Interviewer: How does a nanobody grip a site made largely of loops, where prolines and a tryptophan lie among charged side chains and exposed backbone? That is the problem posed by this bacterial DUF4160 domain-containing protein.

The target sequence: MPTVMRIHGYRFFFYSNEGSEPPHVHVEHAGMIAKFWLAPVESAGRSAFDARRIRLLETIVARHEFLILEAWHEHSDR

The starting nanobody: QVQLVESGGALVQPGGSLRLSCAASGFSLSDKGTRWYRQAPGKEREWVAGMSKDGRKISYEDSVKGRFTISRDDARNTVYLQMNSLKPEDTAVYYCNVQDGGSYWGQGTQVTVSS

The predicted pose of the binder on its target:
């Protein structure tokens, strides 16, 4: 599970086997995980994080979207 | 059963226009994220355009910005890609993708830009 970045105690990472899904990133903190689609950035469903926290995380993902997309393509070998 | 069917791919001359359609059946597009991808021979599938589930965020890959427009018609349960000022570099199979917790792909439609 390669880590892309760590910001404010949140870990942004990929699972090792993503299948054929479009680019996305997982965010972990305190045993809670959220998933965000990229291009454009949006939450990919329910998580244990509350709505305020999801909005914050979405903003952080959007701010670093270019870096995350580069890492995704390197991780998926494209 | 969930189905996505792309259509509208054709052979066109450089500078031409095409409108691709992706019709969904078995579910509603009105609250789903949608994306268009393309894959040229010998290359990996690349992102082209995307629209968030509420339709308020739209993004384009830099090389198509200003030439391509993604839109969605909720009444027809269809997402579109309007492609203007087509270039030979736009030649590819175009795929729609719908995101609903997971993701679904269509079969693709071939676009060829050649004189």
């Amino acid at each position: 599970m390669p880590t892309v970045m760590r910001i404010h105690g949140y870990r942004f990472f990929f699972y090792s086997n993503e299948g054929s899904e479009p680019p996305h990133v997982h965010v972990e903190h305190a045993g809670m995980i959220a998933k965000f689609w990229l291009a454009p950035v949006e939450s990919a469903g329910r998580s244990a994080f509350d709505a305020r926290r999801i909005r914050l995380l979405e903003t952080i993902v959007a701010r670093h979207e270019f870096l995350i997309l580069e890492a995704w393509h390197e991780h998926s070998d494209r | 059963q969930v189905q996505l069917v792309e259509s509208g791919g054709a052979l066109v001359q450089p500078g031409g226009s095409l409108r691709l359609s992706c019709a969904a059946s078995g579910f509603s597009l009105s609250d789903k994220g949608t994306r268009w991808y393309r894959q040229a021979p010998g290359k990996e599938r690349e992102w082209v355009a995307g629209m968030s589930k509420d339709g308020r965020k739209i993004s384009y890959e830099d090389s198509v910005k200003g030439r391509f427009t993604i839109s969605r018609d909720d009444a027809r349960n269809t997402v579109y890609l309007q492609m203007n000022s087509l270039k030979p570099e736009d030649t590819a199979v175009y795929y729609c993708n719908v995101q609903d917790g997971g993701s679904y792909w269509g079969q693709g439609t071939q676009v060829t830009v050649s004189s």

Designer: It has to match nonpolar surface while giving polar groups partners to replace water. None of these binders has been made or assayed, so every structure and outcome is a prediction. Numbering runs sequentially along each chain, with no antibody scheme. Each step modifies the parent, the best design so far.

Interviewer: The first step puts leucine in place of the binder's Gly33, in CDR1, which only grazes the target's Glu42. What happens?

Designer: Predicted binding is reduced, and no reliable pose emerges. There may be too little room for a branched side chain.

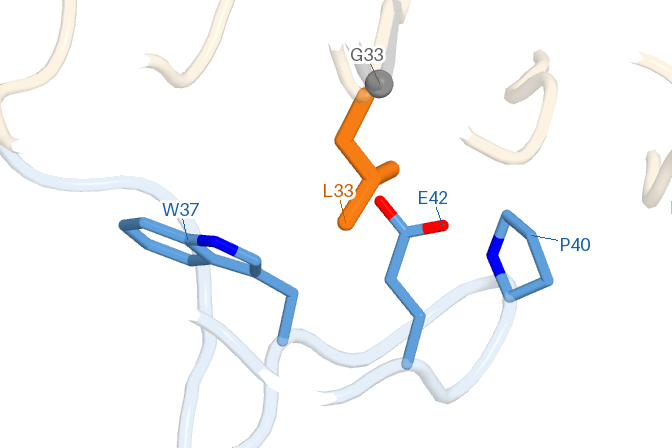
Leucine in place of Gly33, overlaid on the parent's pose near target Trp37, Pro40 and Glu42, with the old side chain gray, the new one orange and target residues blue. These views use one predicted model apiece and draw its polar contacts as dashes; only those that persist from model to model count as bonds in the text.

Interviewer: In CDR3, Gln99 rests against the target's Trp37. What about phenylalanine there?

Designer: That reduces predicted binding and leaves the placement uncertain. Pairing aromatic rings sounds attractive, but a rigid ring may fit less well than a flexible, polar glutamine.

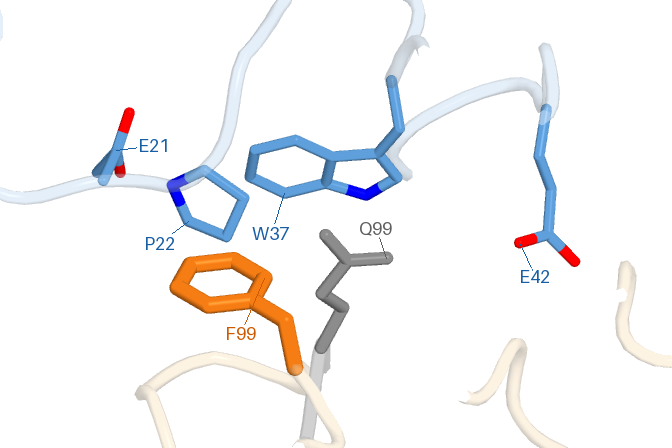
Phenylalanine in place of Gln99, with target Glu21, Pro22, Trp37 and Glu42.

Interviewer: And isoleucine in place of that same Gln99?

Designer: Predicted binding is again reduced, without a dependable pose. Both replacements are nonpolar, which suggests that glutamine's amide or slender shape matters beside the target's tryptophan.

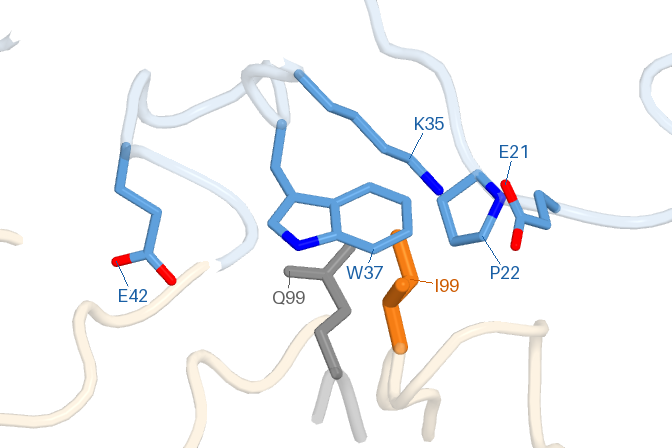
Isoleucine in place of Gln99, overlaid on the parent's pose near target Pro22, Lys35 and Trp37.

Interviewer: The binder's Arg35, in CDR1, hydrogen-bonds to the backbone of target Leu38, Ala39 and Pro40, and packs against the latter two. How does tyrosine fare in its place?

Designer: The variant has reduced predicted binding and no convincing arrangement on the target. Arginine can donate hydrogen bonds to several carbonyls at once, which a tyrosine hydroxyl probably cannot reproduce.

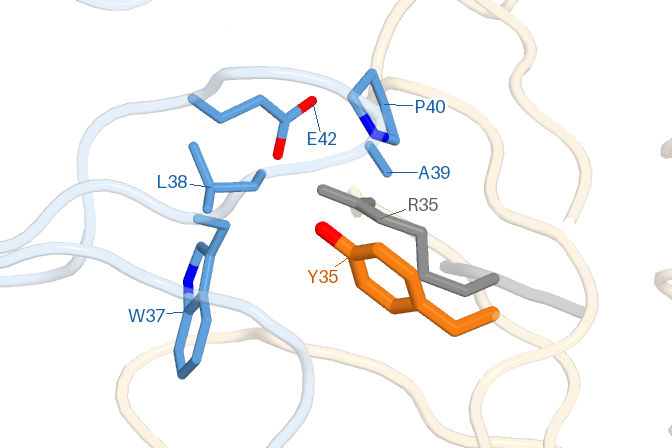
Tyrosine in place of Arg35, with target Leu38, Ala39 and Pro40.

Interviewer: In CDR2, Ser52 just brushes the target's Pro40 and Glu42. Suppose glycine takes its place?

Designer: Predicted binding is reduced, and the pose is unresolved. Removing the side chain may leave a gap or loosen the loop.

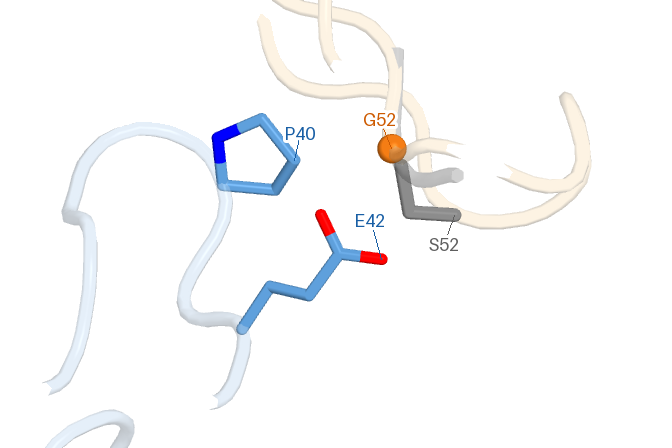
Glycine in place of Ser52, with target Pro40 and Glu42.

Interviewer: What about threonine in place of Ser52?

Designer: Predicted binding is improved, and this becomes the parent. Thr52 packs against target Pro40 and Glu42, so the added methyl group plausibly fills spare space. Elsewhere, the binder's Asp100 gains a backbone hydrogen bond to target Trp37, while its Lys57 loses a salt bridge with target Glu58.

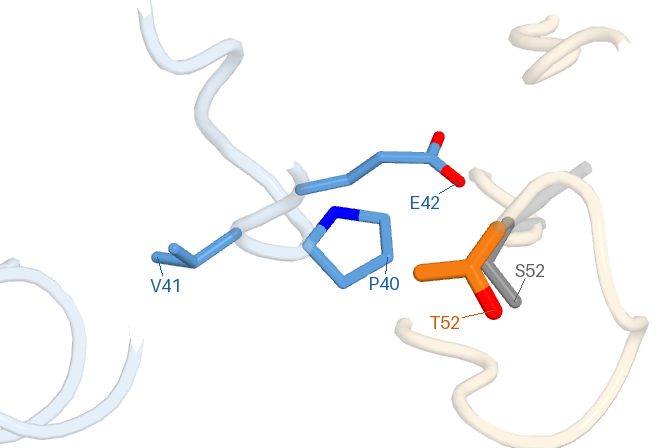
Threonine in place of Ser52, with target Pro40, Val41 and Glu42.

Interviewer: Next door, Lys53 lies against the target's Glu42 and bonds to it through its backbone. What does arginine do there?

Designer: It improves predicted binding and is carried forward. Arg53 keeps both interactions, adding a salt bridge with Glu42 and a hydrogen bond to the backbone of target Ser43. The charge is the same, so the gain likely comes from the reach and geometry of the guanidinium group.

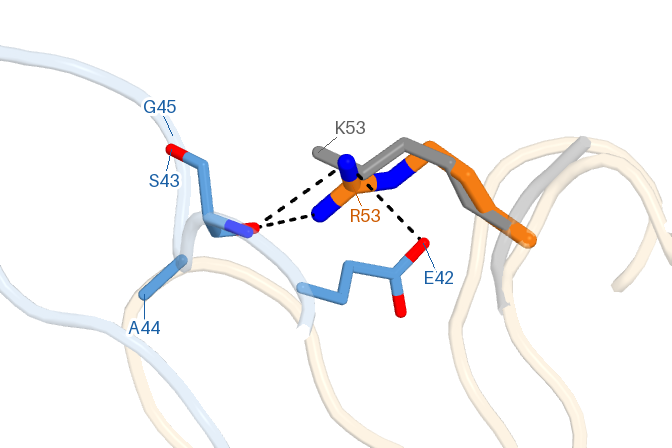
Arginine in place of Lys53, with target Glu42, Ser43 and Ala44.

Interviewer: Now take proline in place of Gly50, in CDR2, together with glutamate in place of Ser103, in CDR3. The glycine lightly contacts target Ala39 and Pro40, and the serine packs against target Trp37.

Designer: Predicted binding is sharply reduced, with no trustworthy pose. Proline could distort the binder's backbone, and glutamate could be repelled by the target's Glu21. Either substitution, or both, may be responsible.

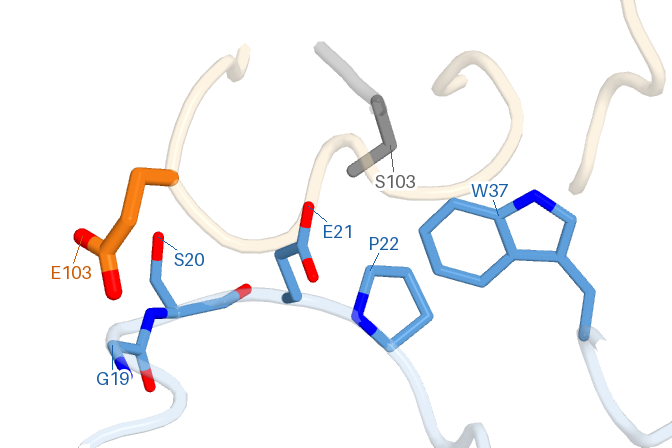
Glutamate in place of Ser103, overlaid on the parent's pose near target Glu21, Pro22 and Trp37.

Interviewer: With Arg53 present, what if serine goes back in place of Thr52, which sits against target Pro40 and Glu42?

Designer: The reversal reduces predicted binding. Serine hardly reaches those residues, and CDR3 loses contacts too: the hydrogen bond from Asp100 and the packing of Ser103, both with target Trp37, and a backbone bond between Gly101 and target Ala44. Threonine's methyl may help seat the whole binder.

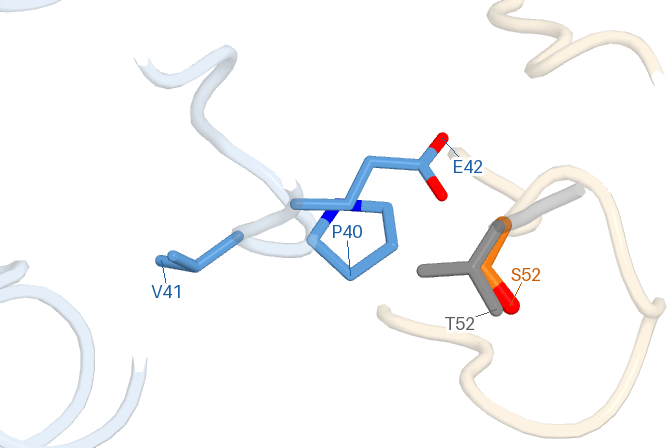
Serine in place of Thr52, with target Pro40, Val41 and Glu42.

Interviewer: Gly102, in CDR3, skims the target's Glu21, Lys35 and Trp37. How about arginine in its place?

Designer: Predicted binding is improved, giving a new parent. Arg102 itself still only skims those residues, but neighbouring Ser103 gains a backbone hydrogen bond to target Glu21 and packs against target Pro22. The benefit may be indirect, through the loop's shape.

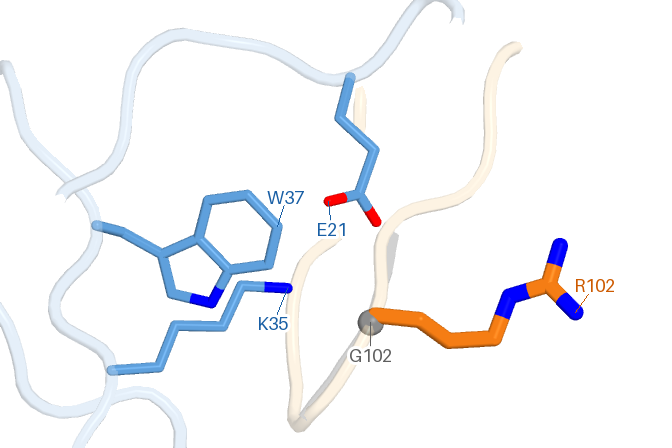
Arginine in place of Gly102, with target Glu21, Lys35 and Trp37.

Interviewer: What about histidine in place of Thr52, against the target's Pro40 and Glu42?

Designer: Predicted binding is greatly reduced, and no credible pose remains. A space that suits threonine is probably too tight for a ring.

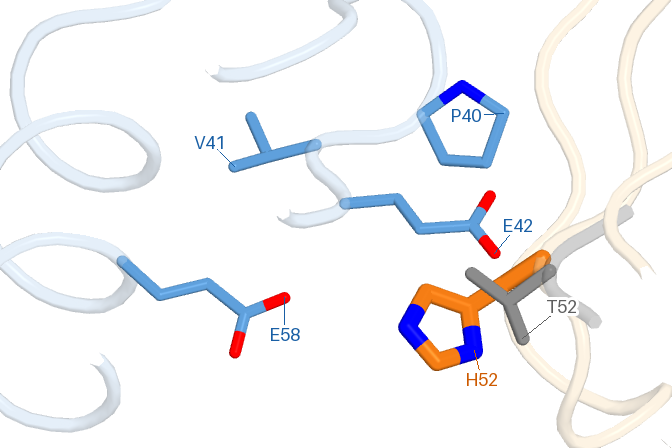
Histidine in place of Thr52, with target Pro40, Val41, Glu42 and Glu58.

Interviewer: Lys57, in CDR2, packs against target Pro40 and hydrogen-bonds to the backbone of target Val41. And tryptophan there?

Designer: It brings a large reduction in predicted binding, with the placement in doubt. Tryptophan can stack on proline, but here it may be too bulky, and it removes a positive charge near acidic target residues.

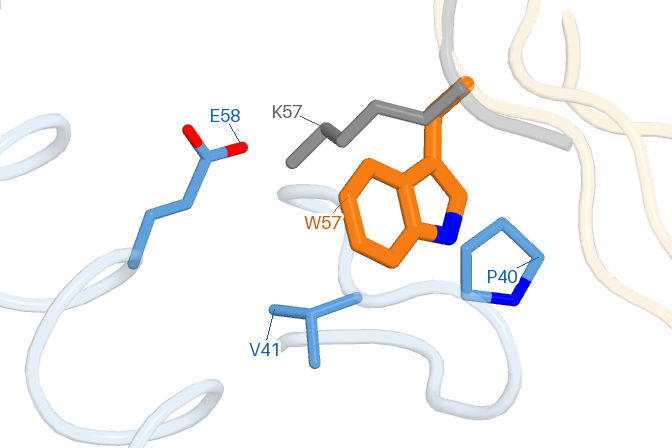
Tryptophan in place of Lys57, overlaid on the parent's pose near target Pro40, Val41 and Glu58.

Interviewer: Consider valine in place of Thr52, facing the same Pro40 and Glu42.

Designer: Predicted binding is essentially unchanged, so the parent keeps threonine. Valine packs against both target residues. It has threonine's branched shape without the hydroxyl, suggesting that shape matters more here than hydrogen bonding.

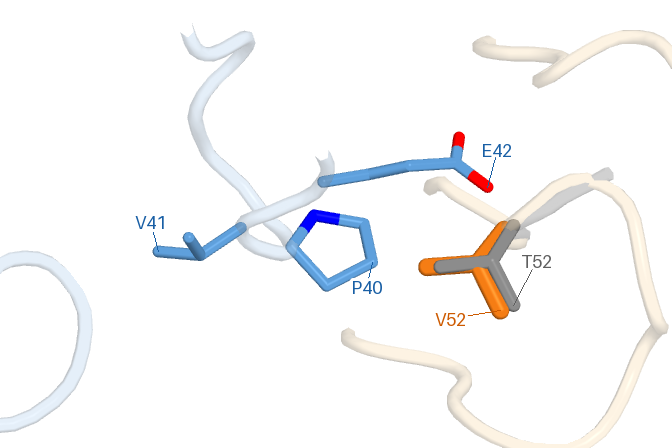
Valine in place of Thr52, with target Pro40, Val41 and Glu42.

Interviewer: This step pairs lysine in place of Ser59, in CDR2, with threonine in place of Gly101, in CDR3. The serine grazes target Ala39 and Pro40, while the glycine's backbone bonds to target Lys35 and Ala44.

Designer: Together they improve predicted binding, and both join the parent. Lys59 packs against Pro40 and forms a salt bridge with target Glu65. Thr101 keeps the bond to Lys35, gives up the one to Ala44 and packs against target Arg46. Either could help, and their contributions cannot be separated.

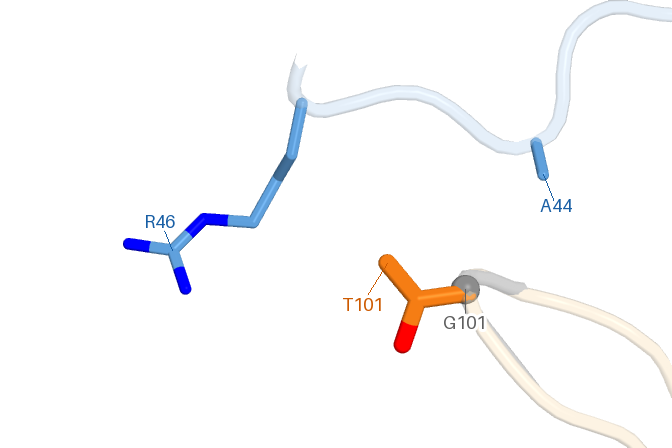
Threonine in place of Gly101, with target Ala44 and Arg46.

Interviewer: Asp100, in CDR3, hydrogen-bonds to target Trp37 through its backbone. What follows from leucine in its place?

Designer: Predicted binding is strongly reduced. The backbone bond survives, though the binder's Thr101 no longer packs against target Arg46. That hardly explains so large an effect. Aspartate may support the loop's shape or suit the nearby positive charges.

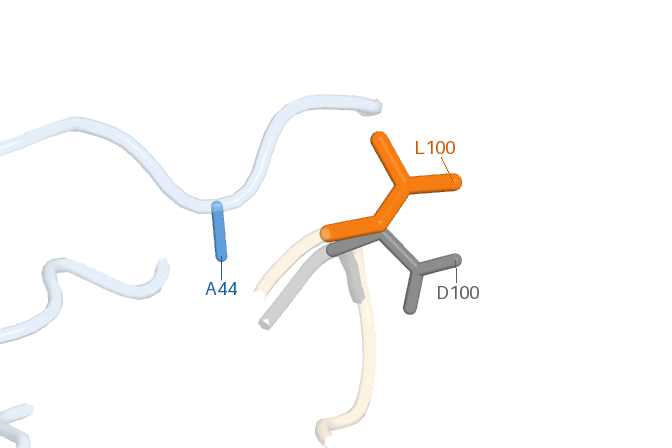
Leucine in place of Asp100, with target Ala44.

Interviewer: And histidine in place of Gly33 along with tyrosine in place of Thr52? The glycine brushes target Glu42, and the threonine rests against it and Pro40.

Designer: Predicted binding is reduced by a wide margin, and no reliable pose is found. Crowding would fit the earlier results at both positions, but neither substitution can be singled out.

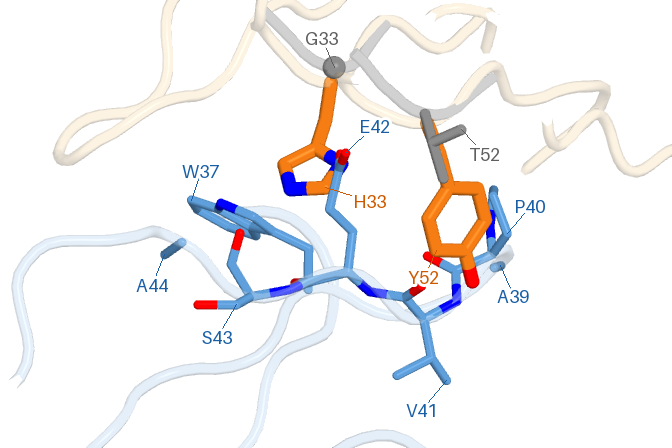
Histidine in place of Gly33 and tyrosine in place of Thr52, overlaid on the parent's pose near target Trp37, Pro40 and Glu42.

Interviewer: Which design comes out best overall?

Designer: The one carrying Thr52, Arg53, Lys59, Thr101 and Arg102. Its predicted binding is greatly improved over the start, although the modelled interface is only moderately certain.

Its sequence: QVQLVESGGALVQPGGSLRLSCAASGFSLSDKGTRWYRQAPGKEREWVAGMTRDGRKIKYEDSVKGRFTISRDDARNTVYLQMNSLKPEDTAVYYCNVQDTRSYWGQGTQVTVSS

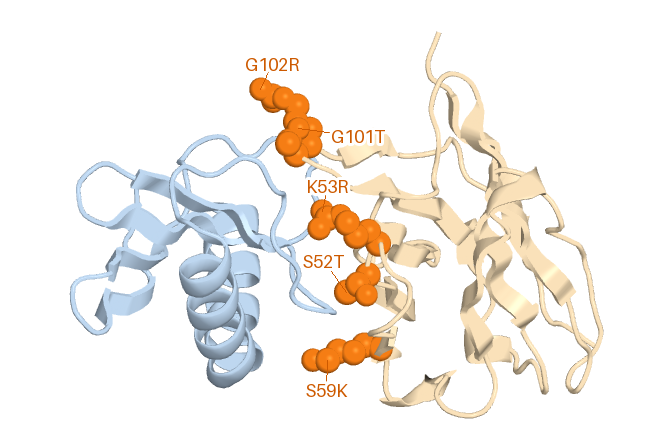
The final complex, with the target pale blue, the binder pale orange and side chains that differ from the start as orange spheres.

Interviewer: So what does this target want from a binder?

Designer: The predictions favor a close fit around the target's loop from Leu38 to Ser43. The binder's Arg35 and framework Trp47 bond to its backbone, while Lys57 and Lys59 flank its Pro40. Position 52 needs a small branched side chain, threonine or valine. Arginine at 53 pairs with target Glu42, and lysine at 59 with target Glu65.

On the other side, the binder's Tyr37, Asn97, Ser103 and Trp105 cover target Pro22, while Gln99, Asp100 and Ser103 engage target Trp37. Arginine is favored at 102, and threonine at 101 as part of a pair with Lys59.

The predictions argue against bulk at binder position 33, rings at 35, 52 or 57, anything smaller than threonine at 52, nonpolar replacements at 99 or 100, and Pro50 combined with Glu103. The binder's Glu44 also lies near the target's Asp77, a possible repulsion that no step examines.